The target is the esterase YqiA from Marinagarivorans.

Target sequence: MPSILYLHGFLSSPESTKARVTKQWVASHYPSWQYYCPQLSSYPQAASQALTEFYQSIDEPPYVIGSSLGGFWAAWCVEQFGGKAVLVNPAVAPHTRFQHFVGQPLKSYYSEDTYTLREKDLSVLAECDFVQHTNPEAYWVMLQSGDETLDYRMALKRYQASNILLEEGGSHSFDGYEAHLPAIMDFFSKT

Starting binder sequence: DPAEELYYLFRNGLDDRSFREAEEIVRSFSTDELVEFLREFYEANLDDPVKARQSVAWAIDMKGSGAKEVARKLQERAGGLFAGINFPALLFAQ

All structures and binding outcomes here come from computer prediction, and none has been measured.

## Variant 1: D61E

Binder D61, on helix 4, hydrogen-bonds to target T17 and, through its backbone, to S173. What happens if this acidic side chain is lengthened?

Prediction: Affinity is essentially unchanged, and the parent sequence stays. E61 keeps those bonds and adds a salt bridge to target K18, but the extra contact brings no evident benefit.

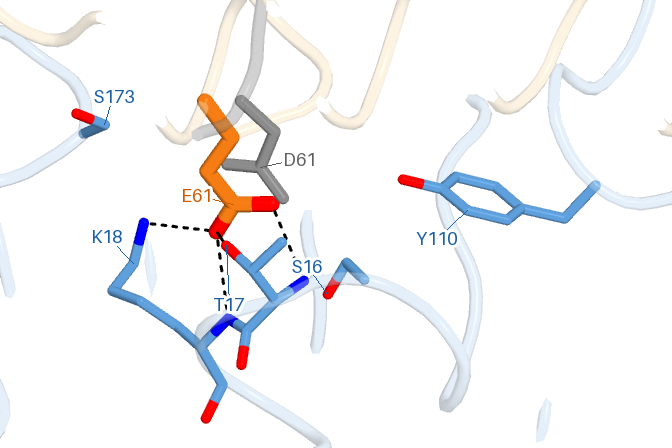
D61E beside target T17, K18 and S173, with the old side chain gray, the new one orange and target residues blue. Throughout, dashed lines are the polar contacts of just the one model drawn; the text counts only contacts that most of the models share.

## Variant 2: S65E/K68E

The binder's loop residue S65 hydrogen-bonds to target D175 and the G170 backbone, while K68, on helix 5, bonds to the E148 backbone. How do two glutamates fare here?

Prediction: The pair is predicted to weaken binding. Those hydrogen bonds disappear, and E65 sits near the like-charged target D175. Repulsion is plausible, though this variant cannot separate the two replacements.

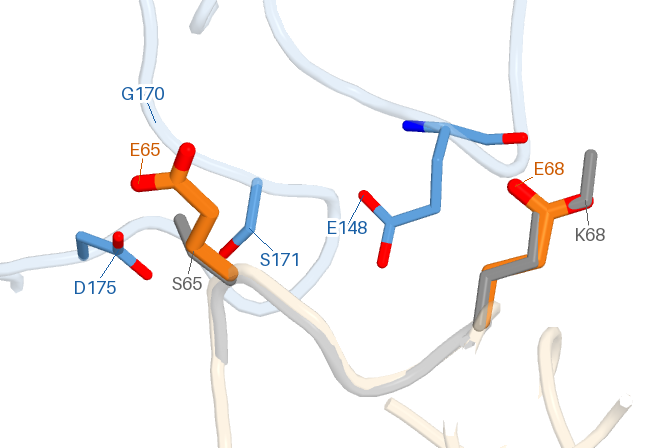
S65E/K68E with target E148, G170 and D175.

## Variant 3: I60S

Binder I60, on helix 4, only grazes target S173. Does a small polar replacement matter?

Prediction: Predicted affinity is lower. Serine is equally peripheral, but binder S65 loses its bond to target D175. Isoleucine may support the binder's own fold, an indirect role that the contacts cannot confirm.

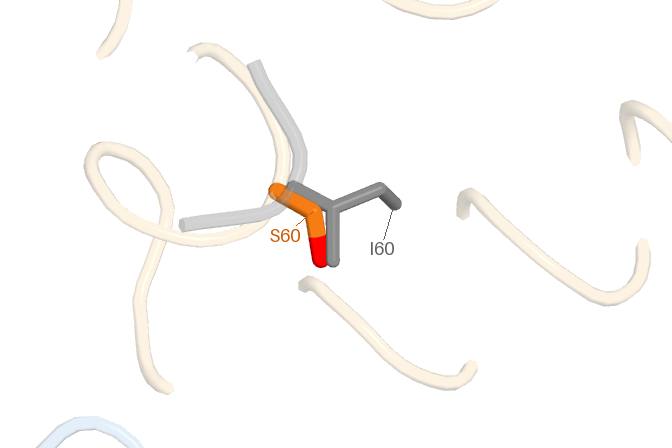
I60S, with no target residue close enough to draw.

## Variant 4: D61Q/L91W

Binder D61 bonds to target T17 and S173, and the backbone of L91, on helix 6, bonds to T149. What comes of removing the charge at one site and adding bulk at the other?

Prediction: The variant underperforms in silico. Q61 keeps target T17 and reaches Y110 but loses S173, while W91 rests against E148 and T149. Binder F92 loses its backbone bond to target S68, so helix 6 may sit less comfortably. Either replacement could be responsible.

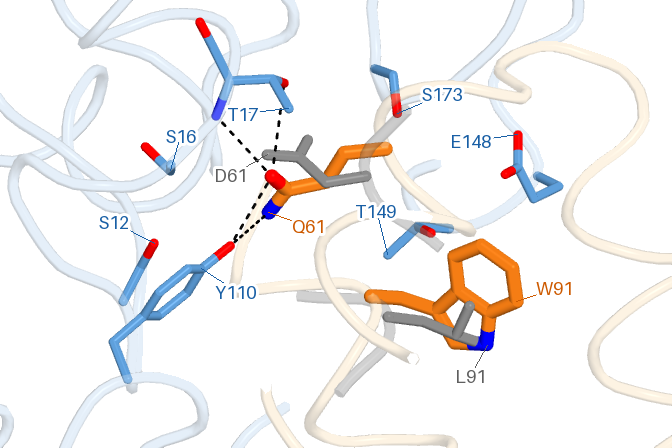
D61Q/L91W with target T17, Y110, E148, T149 and S173.

## Variant 5: K68E

Binder K68 lies against target E148 and bonds to its backbone. What does reversing this charge do on its own?

Prediction: The predicted effect is neutral, and the parent sequence is retained. E68 still touches target E148, without the hydrogen bond. This points to S65E as the likely liability in variant 2.

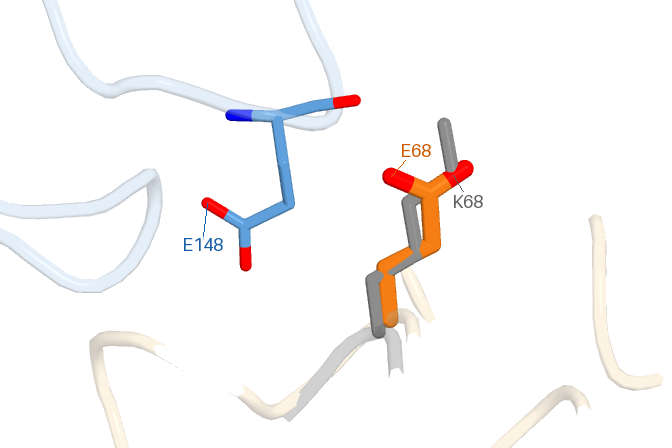
K68E beside target E148.

## Variant 6: L90F

Binder L90, on helix 6, leans on target Y109 and bonds to it through the backbone. Would an aromatic ring suit this tyrosine?

Prediction: Predicted affinity decreases. F90 retains both interactions, so the contacts leave the decline unexplained.

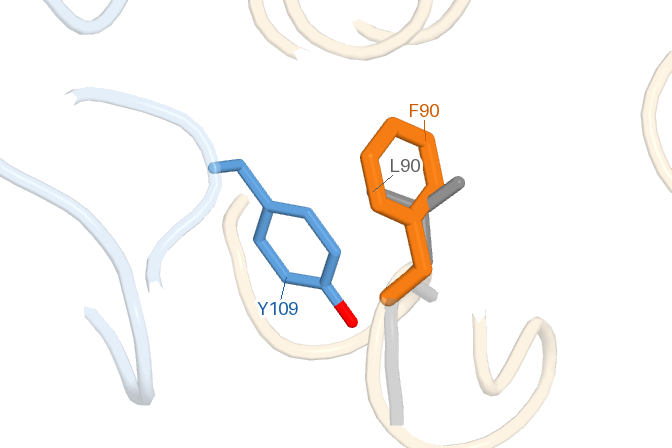
L90F beside target Y109.

## Variant 7: R20L/N86W

Binder R20, on helix 2, forms a salt bridge with target E178 and a hydrogen bond with Q24. N86, in a binder loop, bonds to target Q104 and Y109 and touches F101 and L106. Can hydrophobic residues do these jobs?

Prediction: The predicted effect is strongly negative. L20 has no lasting target contact, and W86 loses target Q104 and F101. Both sites give up polar interactions, and either loss could account for the drop.

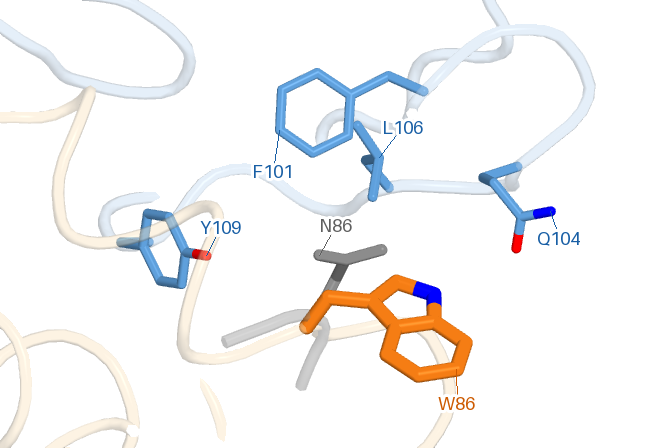
N86W with target F101, Q104, L106 and Y109.

## Variant 8: A89I

Binder A89, on helix 6, meets target F101. How does a larger, branched side chain fit?

Prediction: This replacement is predicted to weaken binding. I89 additionally reaches target F10 and L11, but binder P88 and F92 lose F101, and N86 loses its bond to Q104. The added bulk probably displaces its neighbors.

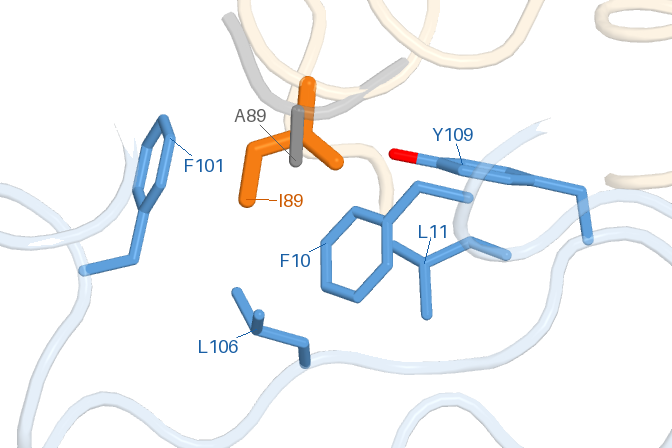
A89I with target F10, L11 and F101.

## Variant 9: R27K

Binder R27, on helix 2, makes no consistent contact with the target. Does exchanging one positive residue for another register?

Prediction: Predicted affinity is higher, and R27K becomes the parent sequence. K27 also stays clear of the target. Elsewhere, binder A93 settles against target S12, while Q54 and L90 lose backbone bonds to Y109. These shifts offer no clear explanation.

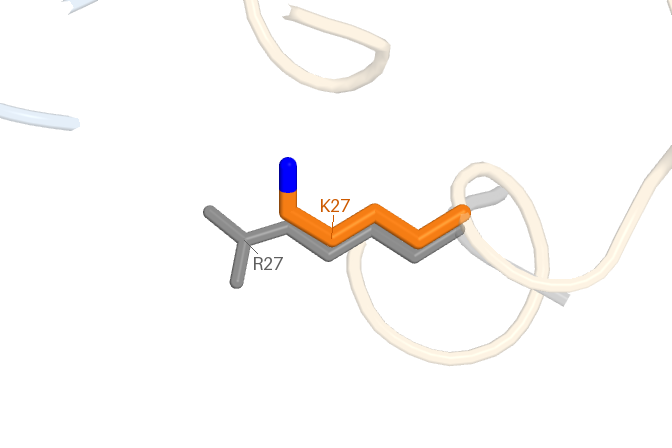
R27K, with no target residue near enough to show.

## Variant 10: D16E/W58E

The binder's loop residue D16 forms a salt bridge with target R20 and a backbone bond to Q24. W58, on helix 4, just brushes target E15 and Y110. What do glutamates at both positions bring?

Prediction: Predicted affinity falls sharply. E58 takes over the bridge to target R20, but E16 hardly reaches Q24, and binder F19 and R20 lose their contacts with Q24 too. This patch seems to loosen, though neither replacement is tested alone.

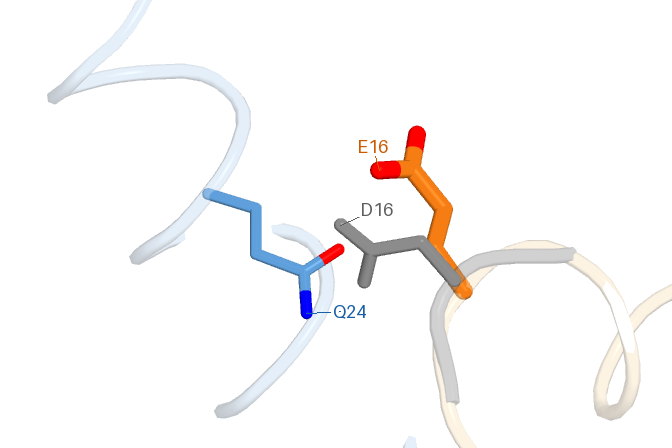
D16E near target Q24, with the old binder superimposed on the new pose.

## Variant 11: N86Q/L91M

Binder N86 hydrogen-bonds to target Q104 and touches F101, and the L91 backbone bonds to T149. How are two chemically conservative replacements received?

Prediction: The variant underperforms in silico by a wide margin. The bonds to target Q104 and T149 vanish. M91 now contacts target F10 and F101, while binder positions 86, 88 and 89 all lose F101. Either replacement may have disturbed the fit around that ring.

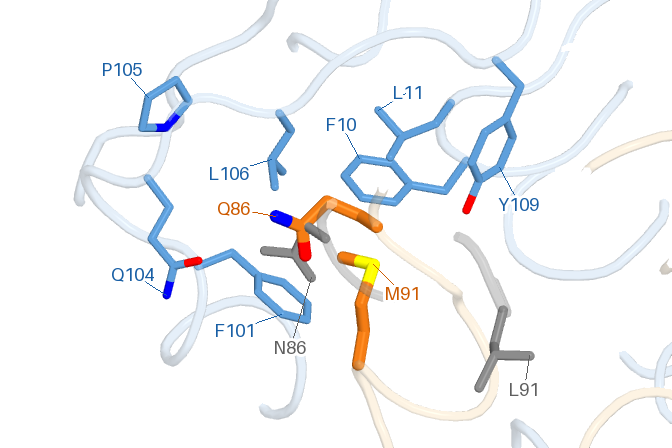
N86Q/L91M with target F10, F101, Q104 and L106.

## Variant 12: R20D

Binder R20 engages target E178 and Q24. What follows from putting a short, negative side chain there?

Prediction: R20D is predicted to weaken binding greatly. Like L20 in variant 7, D20 makes no stable target contact, and binder D16 and F19 also lose interactions with target Q24. Arginine's reach and positive charge probably hold this region together.

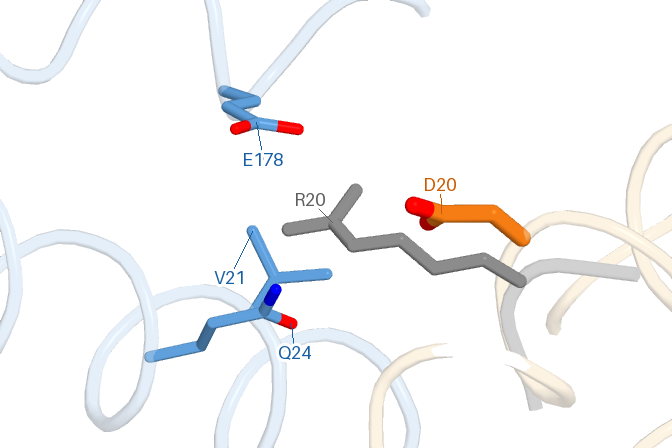
R20D with target V21, Q24 and E178.

## Variant 13: A93D

Binder A93, on helix 6, nestles against target S12 and bonds to it through the backbone. How does aspartate behave in its place?

Prediction: Predicted affinity is much lower. D93 loses target S12, and distant contacts with Q24 also suffer. A larger, charged group probably cannot occupy alanine's snug site, forcing the binder to shift.

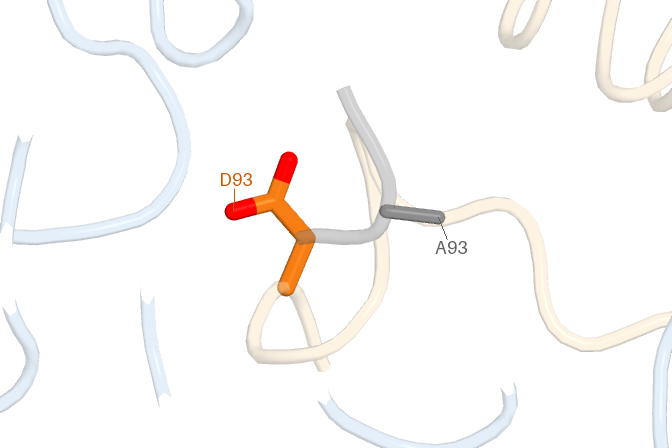
A93D, with the old binder overlaid on the new pose and no target residue close enough to draw.

## Variant 14: Q54T/A57E

On binder helix 4, Q54 skims target E15, Y109 and Y110, while A57 lies against both tyrosines. What does a threonine and glutamate pairing do here?

Prediction: The predicted effect is large and negative. T54 hydrogen-bonds to target Y109 and E57 to Y110, yet binder F92 loses its bond to S68 and A93 its packing with S12. The new bonds may come at the expense of seating helix 6, or burying the glutamate may be costly. The two replacements cannot be told apart.

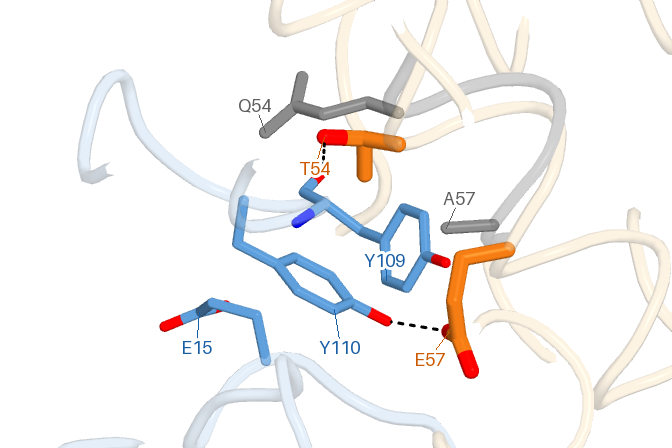
Q54T/A57E with target E15, Y109 and Y110.

## Variant 15: G84D/F92W

The binder's loop residue G84 has no regular target partner. F92, on helix 6, occupies a pocket lined by target F10, R97, F98, F101, T149 and L150. What results from an added charge and a larger ring?

Prediction: The variant outperforms in silico and becomes the parent sequence. W92 keeps the pocket contacts and also reaches target A91, while D84 lies against target K107. Fuller packing and charge complementarity are both plausible contributors, and neither is isolated.

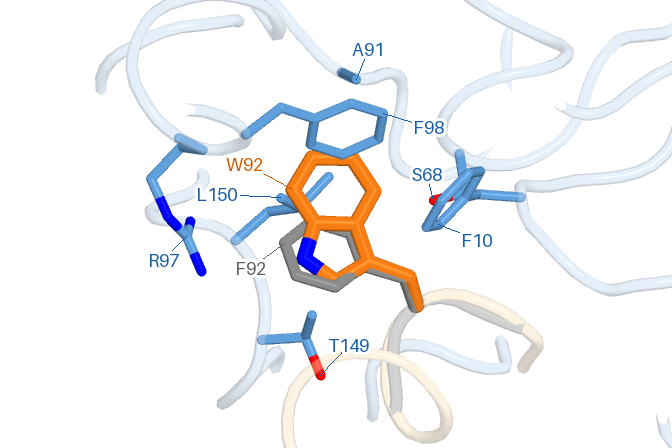
F92W among target F10, S68, A91, R97, F98, T149 and L150.

## Variant 16: L91F/Q94S

Binder L91 now lightly touches target T149 and H172. The terminal Q94 rests against target H172 and S173, with a backbone bond to K18. What if the first grows and the second shrinks?

Prediction: Predicted affinity decreases, so the parent sequence stands. F91 meets target T149, and S94 trades its earlier contacts for bonds to S67 and S173. Binder W92 loses its bond to target S68, echoing variant 4, which also has an aromatic residue at 91. Bulk there may unsettle the helix, but Q94S could contribute too.

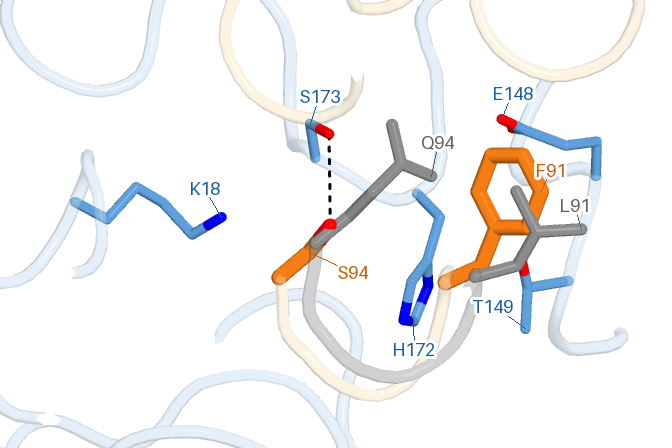
L91F/Q94S with target K18, T149, H172 and S173.

## What the predictions favor

The best design carries R27K/G84D/F92W. Its predicted binding is far stronger than that of the starting binder, and its interface is modelled with confidence.

Final binder sequence: DPAEELYYLFRNGLDDRSFREAEEIVKSFSTDELVEFLREFYEANLDDPVKARQSVAWAIDMKGSGAKEVARKLQERAGGLFADINFPALLWAQ

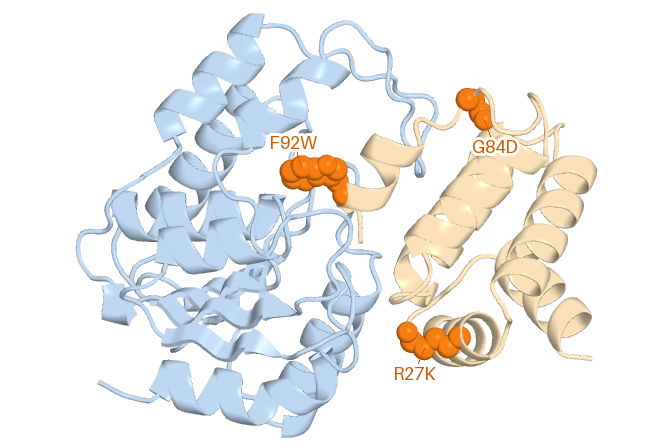
The final complex, with the target pale blue, the binder pale orange and side chains that differ from the start as orange spheres.

The predictions favor a large aromatic residue at binder position 92, filling the pocket around target F10, F98 and L150, with small alanines at 89 and 93. Leucines at 90 and 91 fare better than the variants that replace them. Asparagine suits position 86, where it bonds to target Q104, and aspartate at 84, beside target K107, accompanies W92 in the best design.

Polar contacts carry much of the remainder. Binder R20 supplies a long, positive side chain for target E178 and Q24, and binder D16 pairs with target R20. Position 61 accepts either acidic residue beside target T17, and a small, neutral S65 suits target D175. Binder F19 covers target T17 and V21, while V50, R53 and A57 meet the target loop around Y109. Binder I60 and K27 are favored despite having little or no target contact.

The models argue against acidic residues at binder positions 20, 93 and probably 65, and against extra bulk at 89 and 90. New contacts alone are a poor guide, since several variants gain them locally while losing established ones elsewhere.